The starting design is a nanobody that lies against its target, a polymerase nucleotidyl transferase domain-containing protein from the Terrabacteria group, mainly through CDR3. All structures and binding outcomes here are computed predictions, and none comes from an assay.

Target sequence: MSSRLPLLSPDLAEVCQRYGVRRLLLFGSFARGEADEESDVDLLVEFFPGRTPGLGFARLQEELTRLFGRRVDLHTLGSLSPYLREEVLREARPIHEAA

Starting nanobody: QVQLQESGGGLVQAGGSLRLSCAASEHNSSINIGGWFRQAPGKEREFVAAISLRTDSTYYADSVKGRFTISRDNAKRTQYLQMSSLKPEDTAVYYCAASVVKIIATFPLLYIYWGQGTQVTVSS

Here is the predicted structure of the unmutated complex.
């Protein structure tokens, strides 16, 4: 079974490294194969312990929005409502993992 | 709705060349990335090549780098995959795809438009 990790642009890898991102996962309409021209990119982020975010979280979301060229809705596991966590984790697909 | 249609597939001997075309049914300014994927029997669909329609930056899977060239002609709403030095392991159904994100990605779920595929068969 082949890896599902995308070949990421160097720019995405650099942004993730700068913000201490351990994993970045796609969920929502893109992950379900339901996205259209107006869909936002829903991302779940995991940071290395002790890294993040205060103002860094909003800056990371802005940087990702610039890279993707469309609105990125950035979340941590903790920011998801408990109702959604199981569903999101089931459908989420990693697009970046730190080495 | 944009529809993508591949053409140019066929049977070719190893070492030969083919050019695949992918025409879009209409202009769509939201499309930023054109891509090609392929799927061999019994295998997962795999990334082949992508091009940014804004910058012409290109990216290739390692298995085809140096042998395949992606290009595009915006006036004709068409993208191309020039395949050279073909090998039997290049045998697959080739799909063109398009994405609304600006980042070049090998991940099929980021592509929202897909063609129906064209068969390429490389005989030894």
């Amino acid at each position: 079974m082949s890896s599902r990790l995308p070949l990421l642009s160097p720019d995405l890898a650099e942004v993730c490294q700068r913000y201490g991102v351990r994993r970045l996962l796609l969920f929502g309409s893109f992950a379900r194969g339901e996205a259209d021209e107006e869909s936002d990119v829903d991302l779940l982020v995991e940071f290395f312990p002790g890294r993040t975010p205060g103002l860094g979280f909003a800056r990371l979301q802005e940087e990702l929005t610039r890279l993707f060229g469309r609105r990125v809705d950035l979340h941590t596991l903790g920011s998801l409502s408990p109702y959604l966590r199981e569903e999101v984790l089931r459908e989420a697909r990693p697009i970046h993992e730190a080495a | 709705q944009v529809q993508l249609q591949e053409s140019g597939g066929g049977l070719v001997q190893a070492g030969g060349s083919l050019r695949l075309s992918c025409a879009a049914s209409e202009h769509n300014s939201s499309i930023n990335i054109g891509g090609w994927f392929r799927q061999a029997p019994g295998k997962e669909r795999e990334f082949v090549a992508a091009i940014s329609l804004r910058t012409d930056s290109t990216y290739y899977a390692d298995s085809v780098k140096g042998r395949f060239t992606i290009s595009r002609d915006n006036a004709k709403r068409t993208q191309y995959l020039q395949m050279s030095s073909l090998k039997p392991e290049d045998t697959a159904v080739y799909y063109c795809a398009a994405s609304v994100v600006k980042i070049i990605a090998t991940f099929p779920l980021l592509y929202i438009y897909w063609g129906q595929g064209t068969q390429v068969t490389v005989s030894s």

Numbering runs sequentially along each chain, without an antibody scheme. The binder's CDR3 spreads across a greasy surface that includes the target's Leu12, Leu26, Phe30, Phe68 and Ile95. At one edge, the binder's Asn28 and Tyr113 hydrogen-bond to the target's Glu37. Each mutant is built on the working design, the best so far. Substituted residues always belong to the binder, and the partners they touch to the target.

## Mutant 1: positions 30, 104 and 110

We put glycine in place of Ser30, threonine in place of Ile104 and alanine in place of Leu110. The serine rests on Glu37, the isoleucine grazes Leu7 and Ser9, and the leucine packs against Leu26 and Phe30. The predicted effect on binding is a large reduction. No reliable pose emerges, so I can only suspect that too much nonpolar surface is gone.

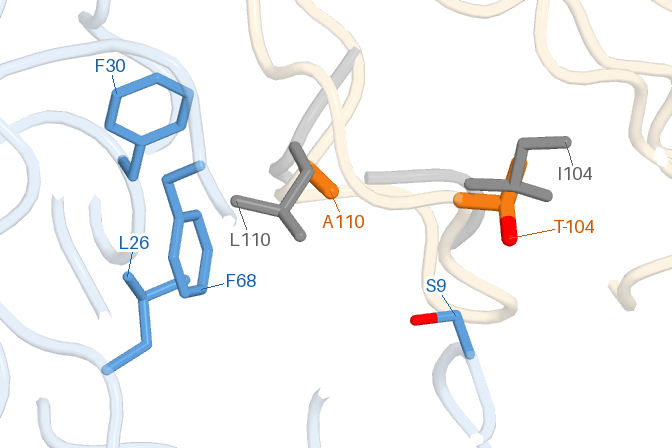
The substitutions to Thr104 and Ala110 near the target's Ser9, Leu26, Phe30 and Phe68, with old side chains gray, new ones orange and target residues blue. Only one of the repeated predictions is pictured each time, with dashes for its possible hydrogen bonds; the text follows the consensus of the predictions, so the two can differ.

## Mutant 2: positions 107, 109 and 110

Next come asparagine in place of Phe107, isoleucine in place of Leu109 and alanine in place of Leu110. Phe107 covers Pro6, Leu26, Arg93 and Ile95, Leu109 touches Ala31, and Leu110 sits on Leu26 and Phe30. This mutant is predicted to bind far less strongly than the working design. Asn107 and Ala110 hardly reach the target. Ile109 spreads onto Leu26, Phe30 and Arg93, but apparently cannot compensate.

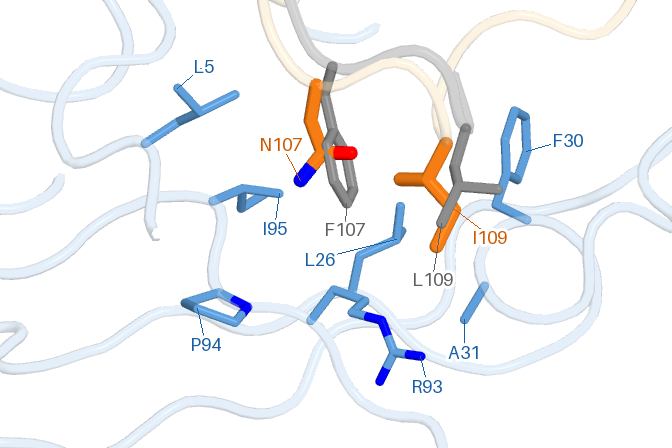
The substitutions to Ile109 and Asn107 beside the target's Leu26, Phe30 and Arg93.

## Mutant 3: positions 100, 109 and 112

Here we have isoleucine in place of Val100, glutamate in place of Leu109 and alanine in place of Ile112. The valine meets Glu37 and Arg70, the leucine Ala31, and the isoleucine the loop from Ala35 to Glu37. The computed consequence for complex formation is a loss. Ile100 adds Phe30 and Glu109 forms a salt bridge with Arg93, but Ala112 keeps only Ala35. The binder's Tyr113 also stops packing on Glu37, so a looser hold on that loop may be responsible.

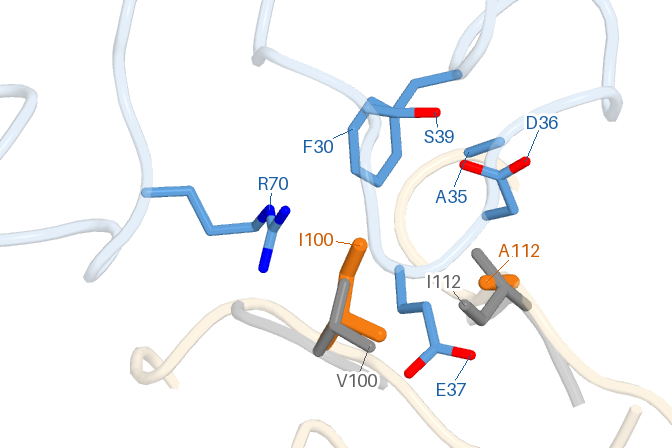
The substitutions to Ile100 and Ala112 near the target's Phe30, Ala35, Glu37 and Arg70.

## Mutant 4: positions 107, 110 and 113

This mutant has tryptophan in place of Phe107, glutamine in place of Leu110 and aspartate in place of Tyr113. The first two old residues share Leu26, and the tyrosine bonds to Glu37. The binder loses much of its predicted affinity and has no dependable placement. A polar amide on a greasy patch and a carboxylate beside Glu37 are both plausible liabilities.

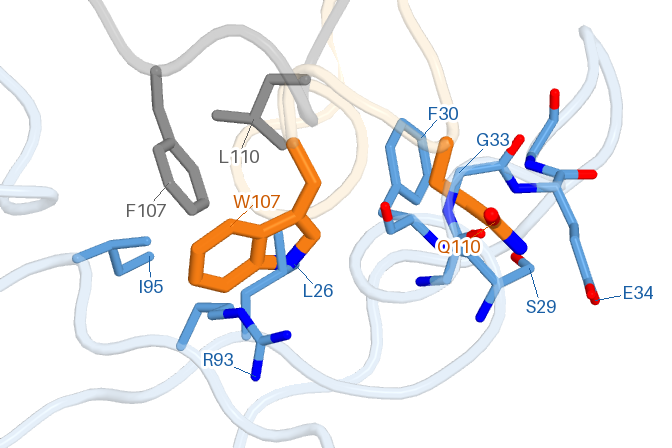
The substitutions to Trp107 and Gln110, laid onto the working design's pose, near the target's Leu26, Phe30 and Ile95.

## Mutant 5: positions 59, 107 and 110

Now we take aspartate in place of Tyr59, which has no steady contact, and isoleucine in place of both Phe107 and Leu110, the pair on Leu26. Judged against the working design, predicted binding falls steeply. The complex cannot be placed with confidence. Both isoleucines are still hydrophobic, so their branching near the backbone may matter, though the aspartate cannot be excluded.

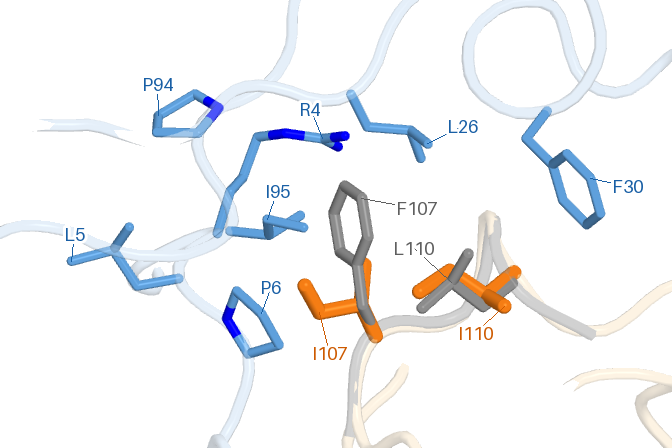
The substitutions to Ile107 and Ile110, laid onto the working design's pose, near the target's Pro6, Leu26 and Phe30.

## Mutant 6: positions 100, 103 and 106

The substitutions are arginine in place of Val100, methionine in place of Ile103 and asparagine in place of Thr106. Val100 lies against Glu37 and Arg70, Ile103 against Ser9, Leu12 and Phe68, and Thr106 skims Leu5 to Leu7. It seems from the prediction that this mutant binds much more weakly. Met103 adds Leu67 and Asn106 bonds to the Leu7 backbone, but Arg100 brings positive charge close to Arg70. Repulsion could explain why the binder's Val101 leaves Phe30 and Arg70, and Asn28 releases Glu37.

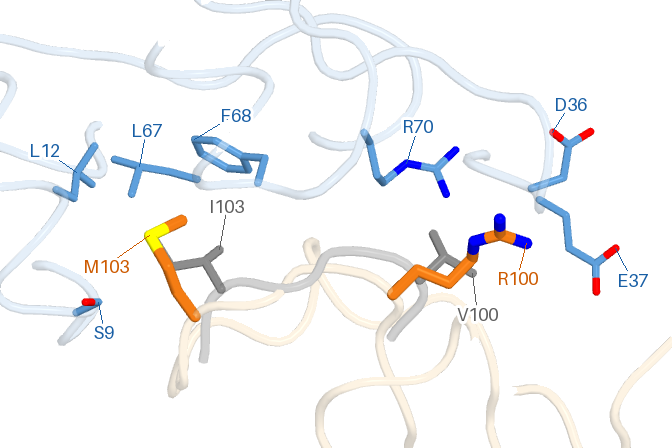
The substitutions to Met103 and Arg100 near the target's Leu12, Glu37, Phe68 and Arg70.

## Mutant 7: positions 105, 107 and 110

We put methionine in place of Ala105, aspartate in place of Phe107 and methionine in place of Leu110. The alanine just brushes Leu7, while the other two pack around Leu26. For complex formation, the prediction is a heavy loss. The pose shifts, and although Met105 finds Ile95 and Met110 keeps Leu26 and Phe30, Asp107 scarcely meets Pro6 and Arg93. A short carboxylate is probably poor cover for this largely nonpolar spot.

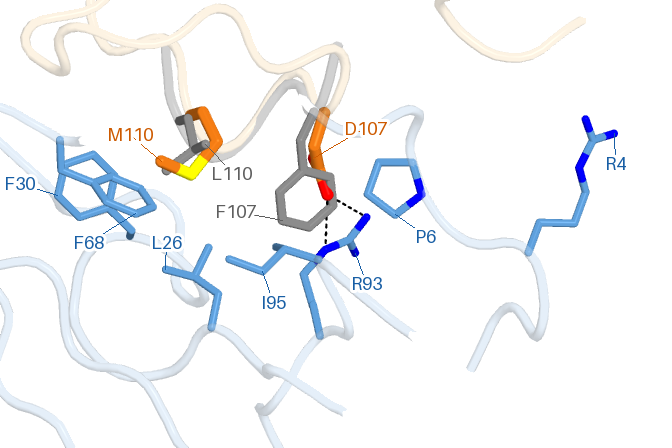
The substitutions to Asp107 and Met110 near the target's Pro6, Leu26, Phe30 and Arg93.

## Mutant 8: positions 106, 107 and 109

Here it is alanine in place of Thr106, leucine in place of Phe107 and glutamate in place of Leu109. The threonine skims Leu5 to Leu7, the phenylalanine spans Pro6, Leu26, Arg93 and Ile95, and the leucine touches Ala31. The binder gains predicted affinity, and this becomes the working design.

Ala106 packs on Pro6 and makes a backbone-to-backbone hydrogen bond with it, Leu107 holds Pro6 and Arg93, and Glu109 pairs with Arg93. The same salt bridge did not rescue mutant 3, so I would credit the combination. Unlike the earlier mutants at 107, this one also leaves Leu110 intact.

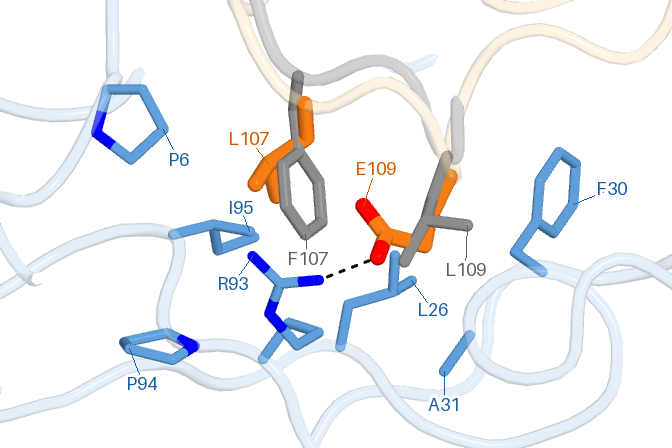
The substitutions to Leu107 and Glu109 beside the target's Pro6, Ala31 and Arg93.

## Mutant 9: positions 59, 106 and 109

Next are tryptophan in place of Tyr59, which now rests on Leu8, serine in place of Ala106, bonded to Pro6, and tyrosine in place of Glu109, the partner of Arg93. The modelled effect on binding is a reduction. Trp59 has no steady contact, Ser106 trades Pro6 for the Leu7 backbone, and Tyr109 packs on Leu26 and Arg93 without a charge to offer. Any of these could contribute.

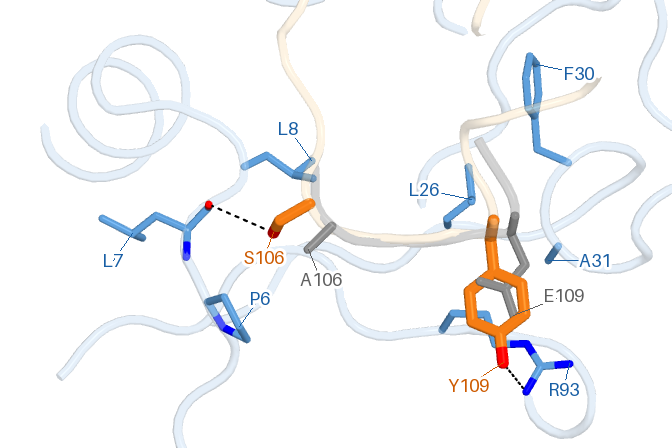
The substitutions to Tyr109 and Ser106 near the target's Pro6, Leu7, Leu26 and Arg93.

## Mutant 10: positions 105, 106 and 112

This one has phenylalanine in place of Ala105, isoleucine in place of Ala106 and lysine in place of Ile112. Ala105 grazes Pro6 and Leu8, Ala106 sits on Pro6, and Ile112 contacts Phe30 and Ala35 to Glu37. The mutant is expected to bind far less strongly, and no trustworthy pose is found. Lysine might seem suited to an acidic loop, but it replaces snug packing, and the two enlarged neighbours may crowd Pro6.

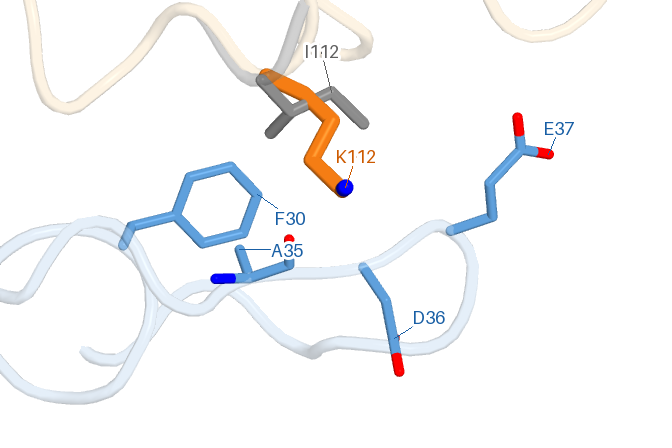
The substitution to Lys112 beside the target's Phe30, Ala35, Asp36 and Glu37.

## Mutant 11: positions 30, 102 and 104

Now we have arginine in place of Ser30, leucine in place of Lys102 and leucine in place of Ile104. The serine touches Glu37, the lysine touches Gly69 and bonds through its backbone to Phe68, and the isoleucine rests on Leu8. The predicted consequence for complex formation is a gain, and all three are carried into the working design.

Arg30 bonds to the Glu37 backbone and forms a salt bridge with Glu38. Leu102 keeps the backbone bond and packs on Phe68, while Leu104 reaches Leu12, Phe68 and Ile95. Charge pairing at the edge and fuller hydrophobic packing probably both help.

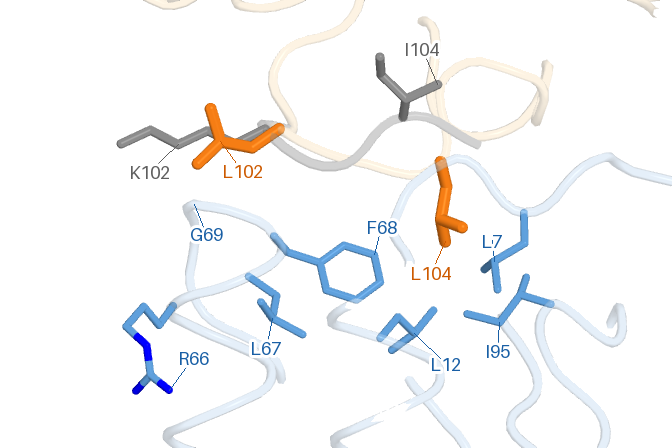
The substitutions to Leu102 and Leu104 near the target's Leu12, Phe68, Gly69 and Ile95.

## Mutant 12: positions 102, 104 and 107

Three starting residues return: lysine in place of Leu102, isoleucine in place of Leu104 and phenylalanine in place of Leu107. The leucines touch, respectively, Phe68 and Gly69; Leu12, Phe68 and Ile95; and Leu5 and Ile95. The binder loses predicted affinity. Lys102 makes the same contacts and Phe107 packs on Pro6, Leu8 and Ile95, but Ile104 only brushes Leu8 and Ser9. That makes position 104 my main suspect.

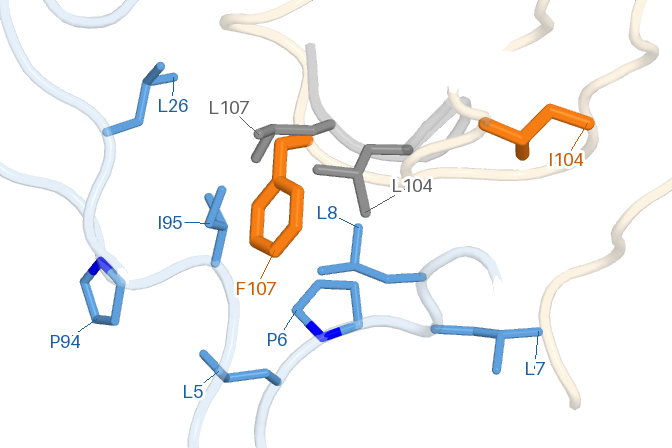
The substitutions to Phe107 and Ile104 near the target's Leu5, Pro6, Leu8 and Ile95.

## Mutant 13: positions 101, 103 and 113

We put tryptophan in place of Val101, leucine in place of Ile103 and histidine in place of Tyr113. The valine packs on Phe68 and Arg70, the isoleucine on Ser9, Leu67 and Phe68, and the tyrosine bonds to Glu37. The computed effect on binding is a large drop. With no credible pose to inspect, I can only guess that tryptophan overfills the valine's space.

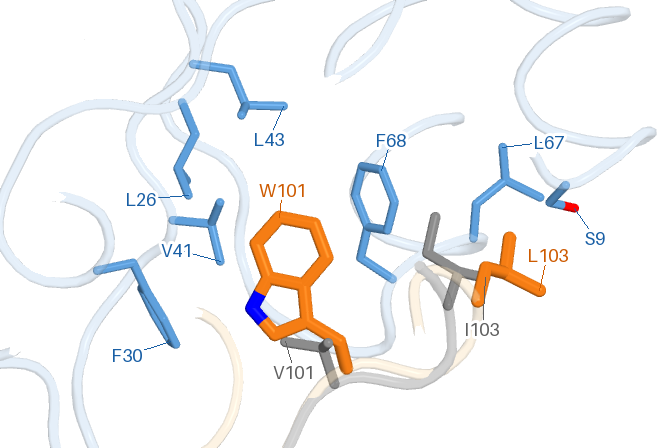
The substitutions to Leu103 and Trp101 near the target's Phe30, Leu67 and Phe68.

## Mutant 14: positions 28, 104 and 112

Here come histidine in place of Asn28 and valine in place of both Leu104 and Ile112. Asn28 bonds to Glu37, Leu104 meets Leu12, Phe68 and Ile95, and Ile112 spans Phe30 and Ala35 to Glu37. This mutant appears in the prediction to bind much less strongly. His28 preserves the bond, but Val104 loses all three partners and Val112 loses Phe30 and Glu37. Both valines look too short, and the binder's Arg30 also comes near the like-charged Arg70.

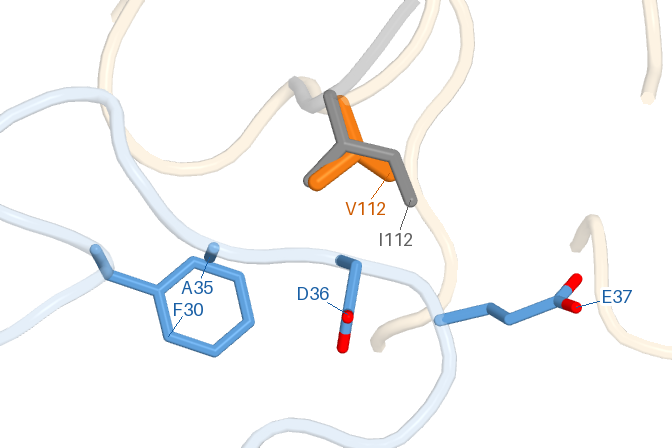
The substitution to Val112 beside the target's Phe30, Ala35, Asp36 and Glu37.

## Mutant 15: positions 30, 106 and 110

The substitutions are alanine in place of Arg30, leucine in place of Ala106 and methionine in place of Leu110. The arginine holds Glu37 and Glu38, the alanine Leu5 and Pro6, and the leucine Leu26 and Phe30. The modelled result for complex formation is a large loss. Leu106 and Met110 both make good contacts, but Ala30 gives up the polar bonds, and the binder's unchanged Leu104 leaves all its partners. The new side chains may be displacing it.

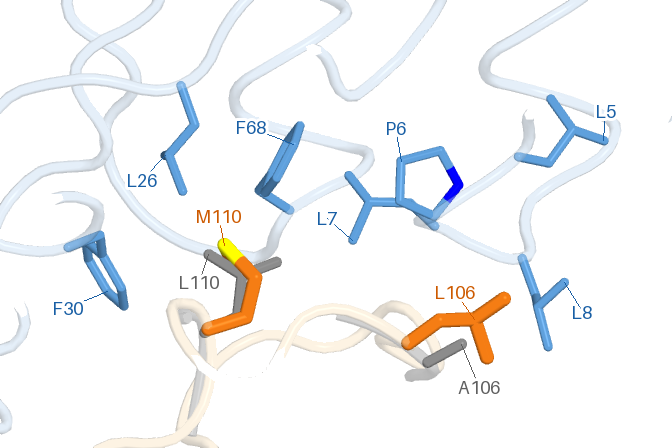
The substitutions to Met110 and Leu106 near the target's Pro6, Leu8, Phe30 and Phe68.

## Mutant 16: positions 28, 59 and 112

This mutant has arginine in place of Asn28, valine in place of Tyr59 and phenylalanine in place of Ile112. The old residues touch Glu37, Leu8, and Phe30 with Ala35 to Glu37, respectively. Predicted affinity falls sharply. Arg28 finds no steady partner, Val59 moves to Leu7, and Phe112 keeps the isoleucine's contacts. The damage may be indirect, since the binder's Arg30 loses its salt bridge, Val100 loses Arg70 and Val101 loses Phe68.

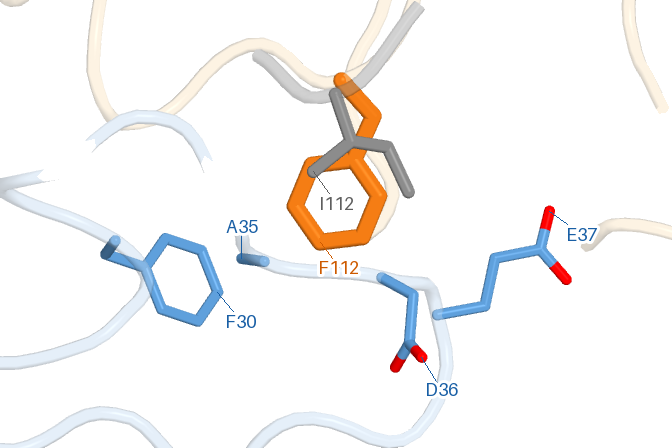
The substitution to Phe112 beside the target's Phe30, Ala35, Asp36 and Glu37.

## Mutant 17: positions 103, 104 and 105

We take threonine in place of Ile103, aspartate in place of Leu104 and histidine in place of Ala105. The first two flank Phe68, and the alanine grazes Leu8. Against the working design, the predicted effect is a large reduction, with no convincing pose. Burying polar groups, especially a carboxylate, among Leu12, Phe68 and Ile95 would probably be costly.

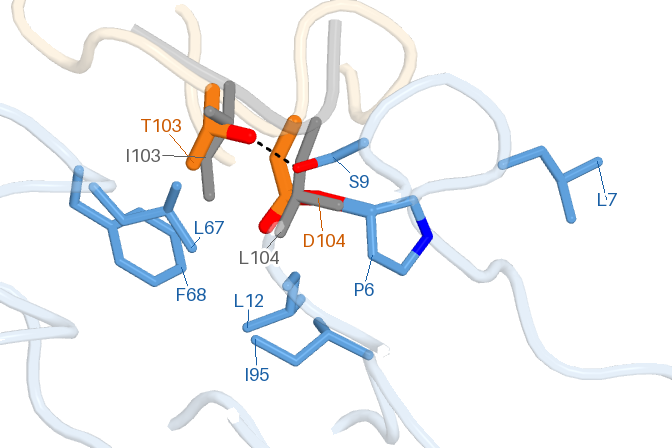
The substitutions to Asp104 and Thr103 near the target's Leu12, Leu67, Phe68 and Ile95.

## What the target wants

The best design is mutant 11, which carries Arg30, Leu102, Leu104, Ala106, Leu107 and Glu109. It is predicted to bind far better than the start, with a confidently modelled interface.

Final nanobody: QVQLQESGGGLVQAGGSLRLSCAASEHNSRINIGGWFRQAPGKEREFVAAISLRTDSTYYADSVKGRFTISRDNAKRTQYLQMSSLKPEDTAVYYCAASVVLILAALPELYIYWGQGTQVTVSS

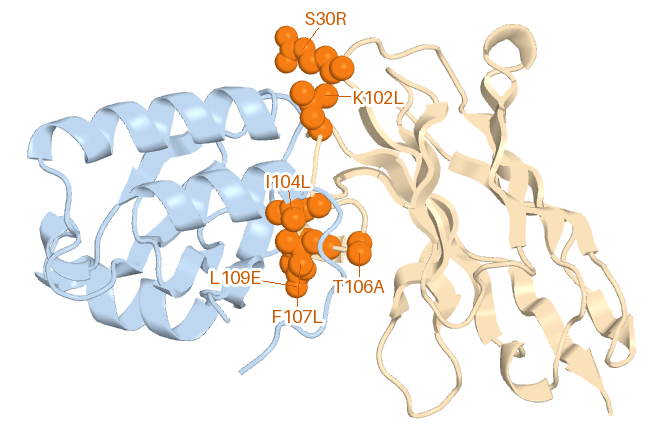
The whole final complex, with the target pale blue, the binder pale orange and side chains that differ from the start as orange spheres.

Because substitutions always came in threes, preferences at single positions remain inferences. The predictions favor a CDR3 of medium-sized aliphatic side chains: valines at 100 and 101 near the target's Arg70, Ile103 and Leu104 around its Phe68, Leu107 on its Leu5 and Ile95, Leu110 on its Leu26 and Phe30, and Ile112 against its acidic loop. Shape seems to matter, since leucine at 104 reaches partners that isoleucine and valine miss, and every mutant replacing Leu110 or Ile112 fares worse. Binder position 102 supplies a backbone bond to the target's Phe68, and alanines suit 105 and 106.

Polar groups are favored at the rim, with the binder's Asn28 and Tyr113 on the target's Glu37, Arg30 on its Glu38, and Glu109 on its Arg93. The predictions argue against polar or shortened side chains on the greasy surface, extra bulk at 101, 105 and 106, and positive charge beside the target's Arg70.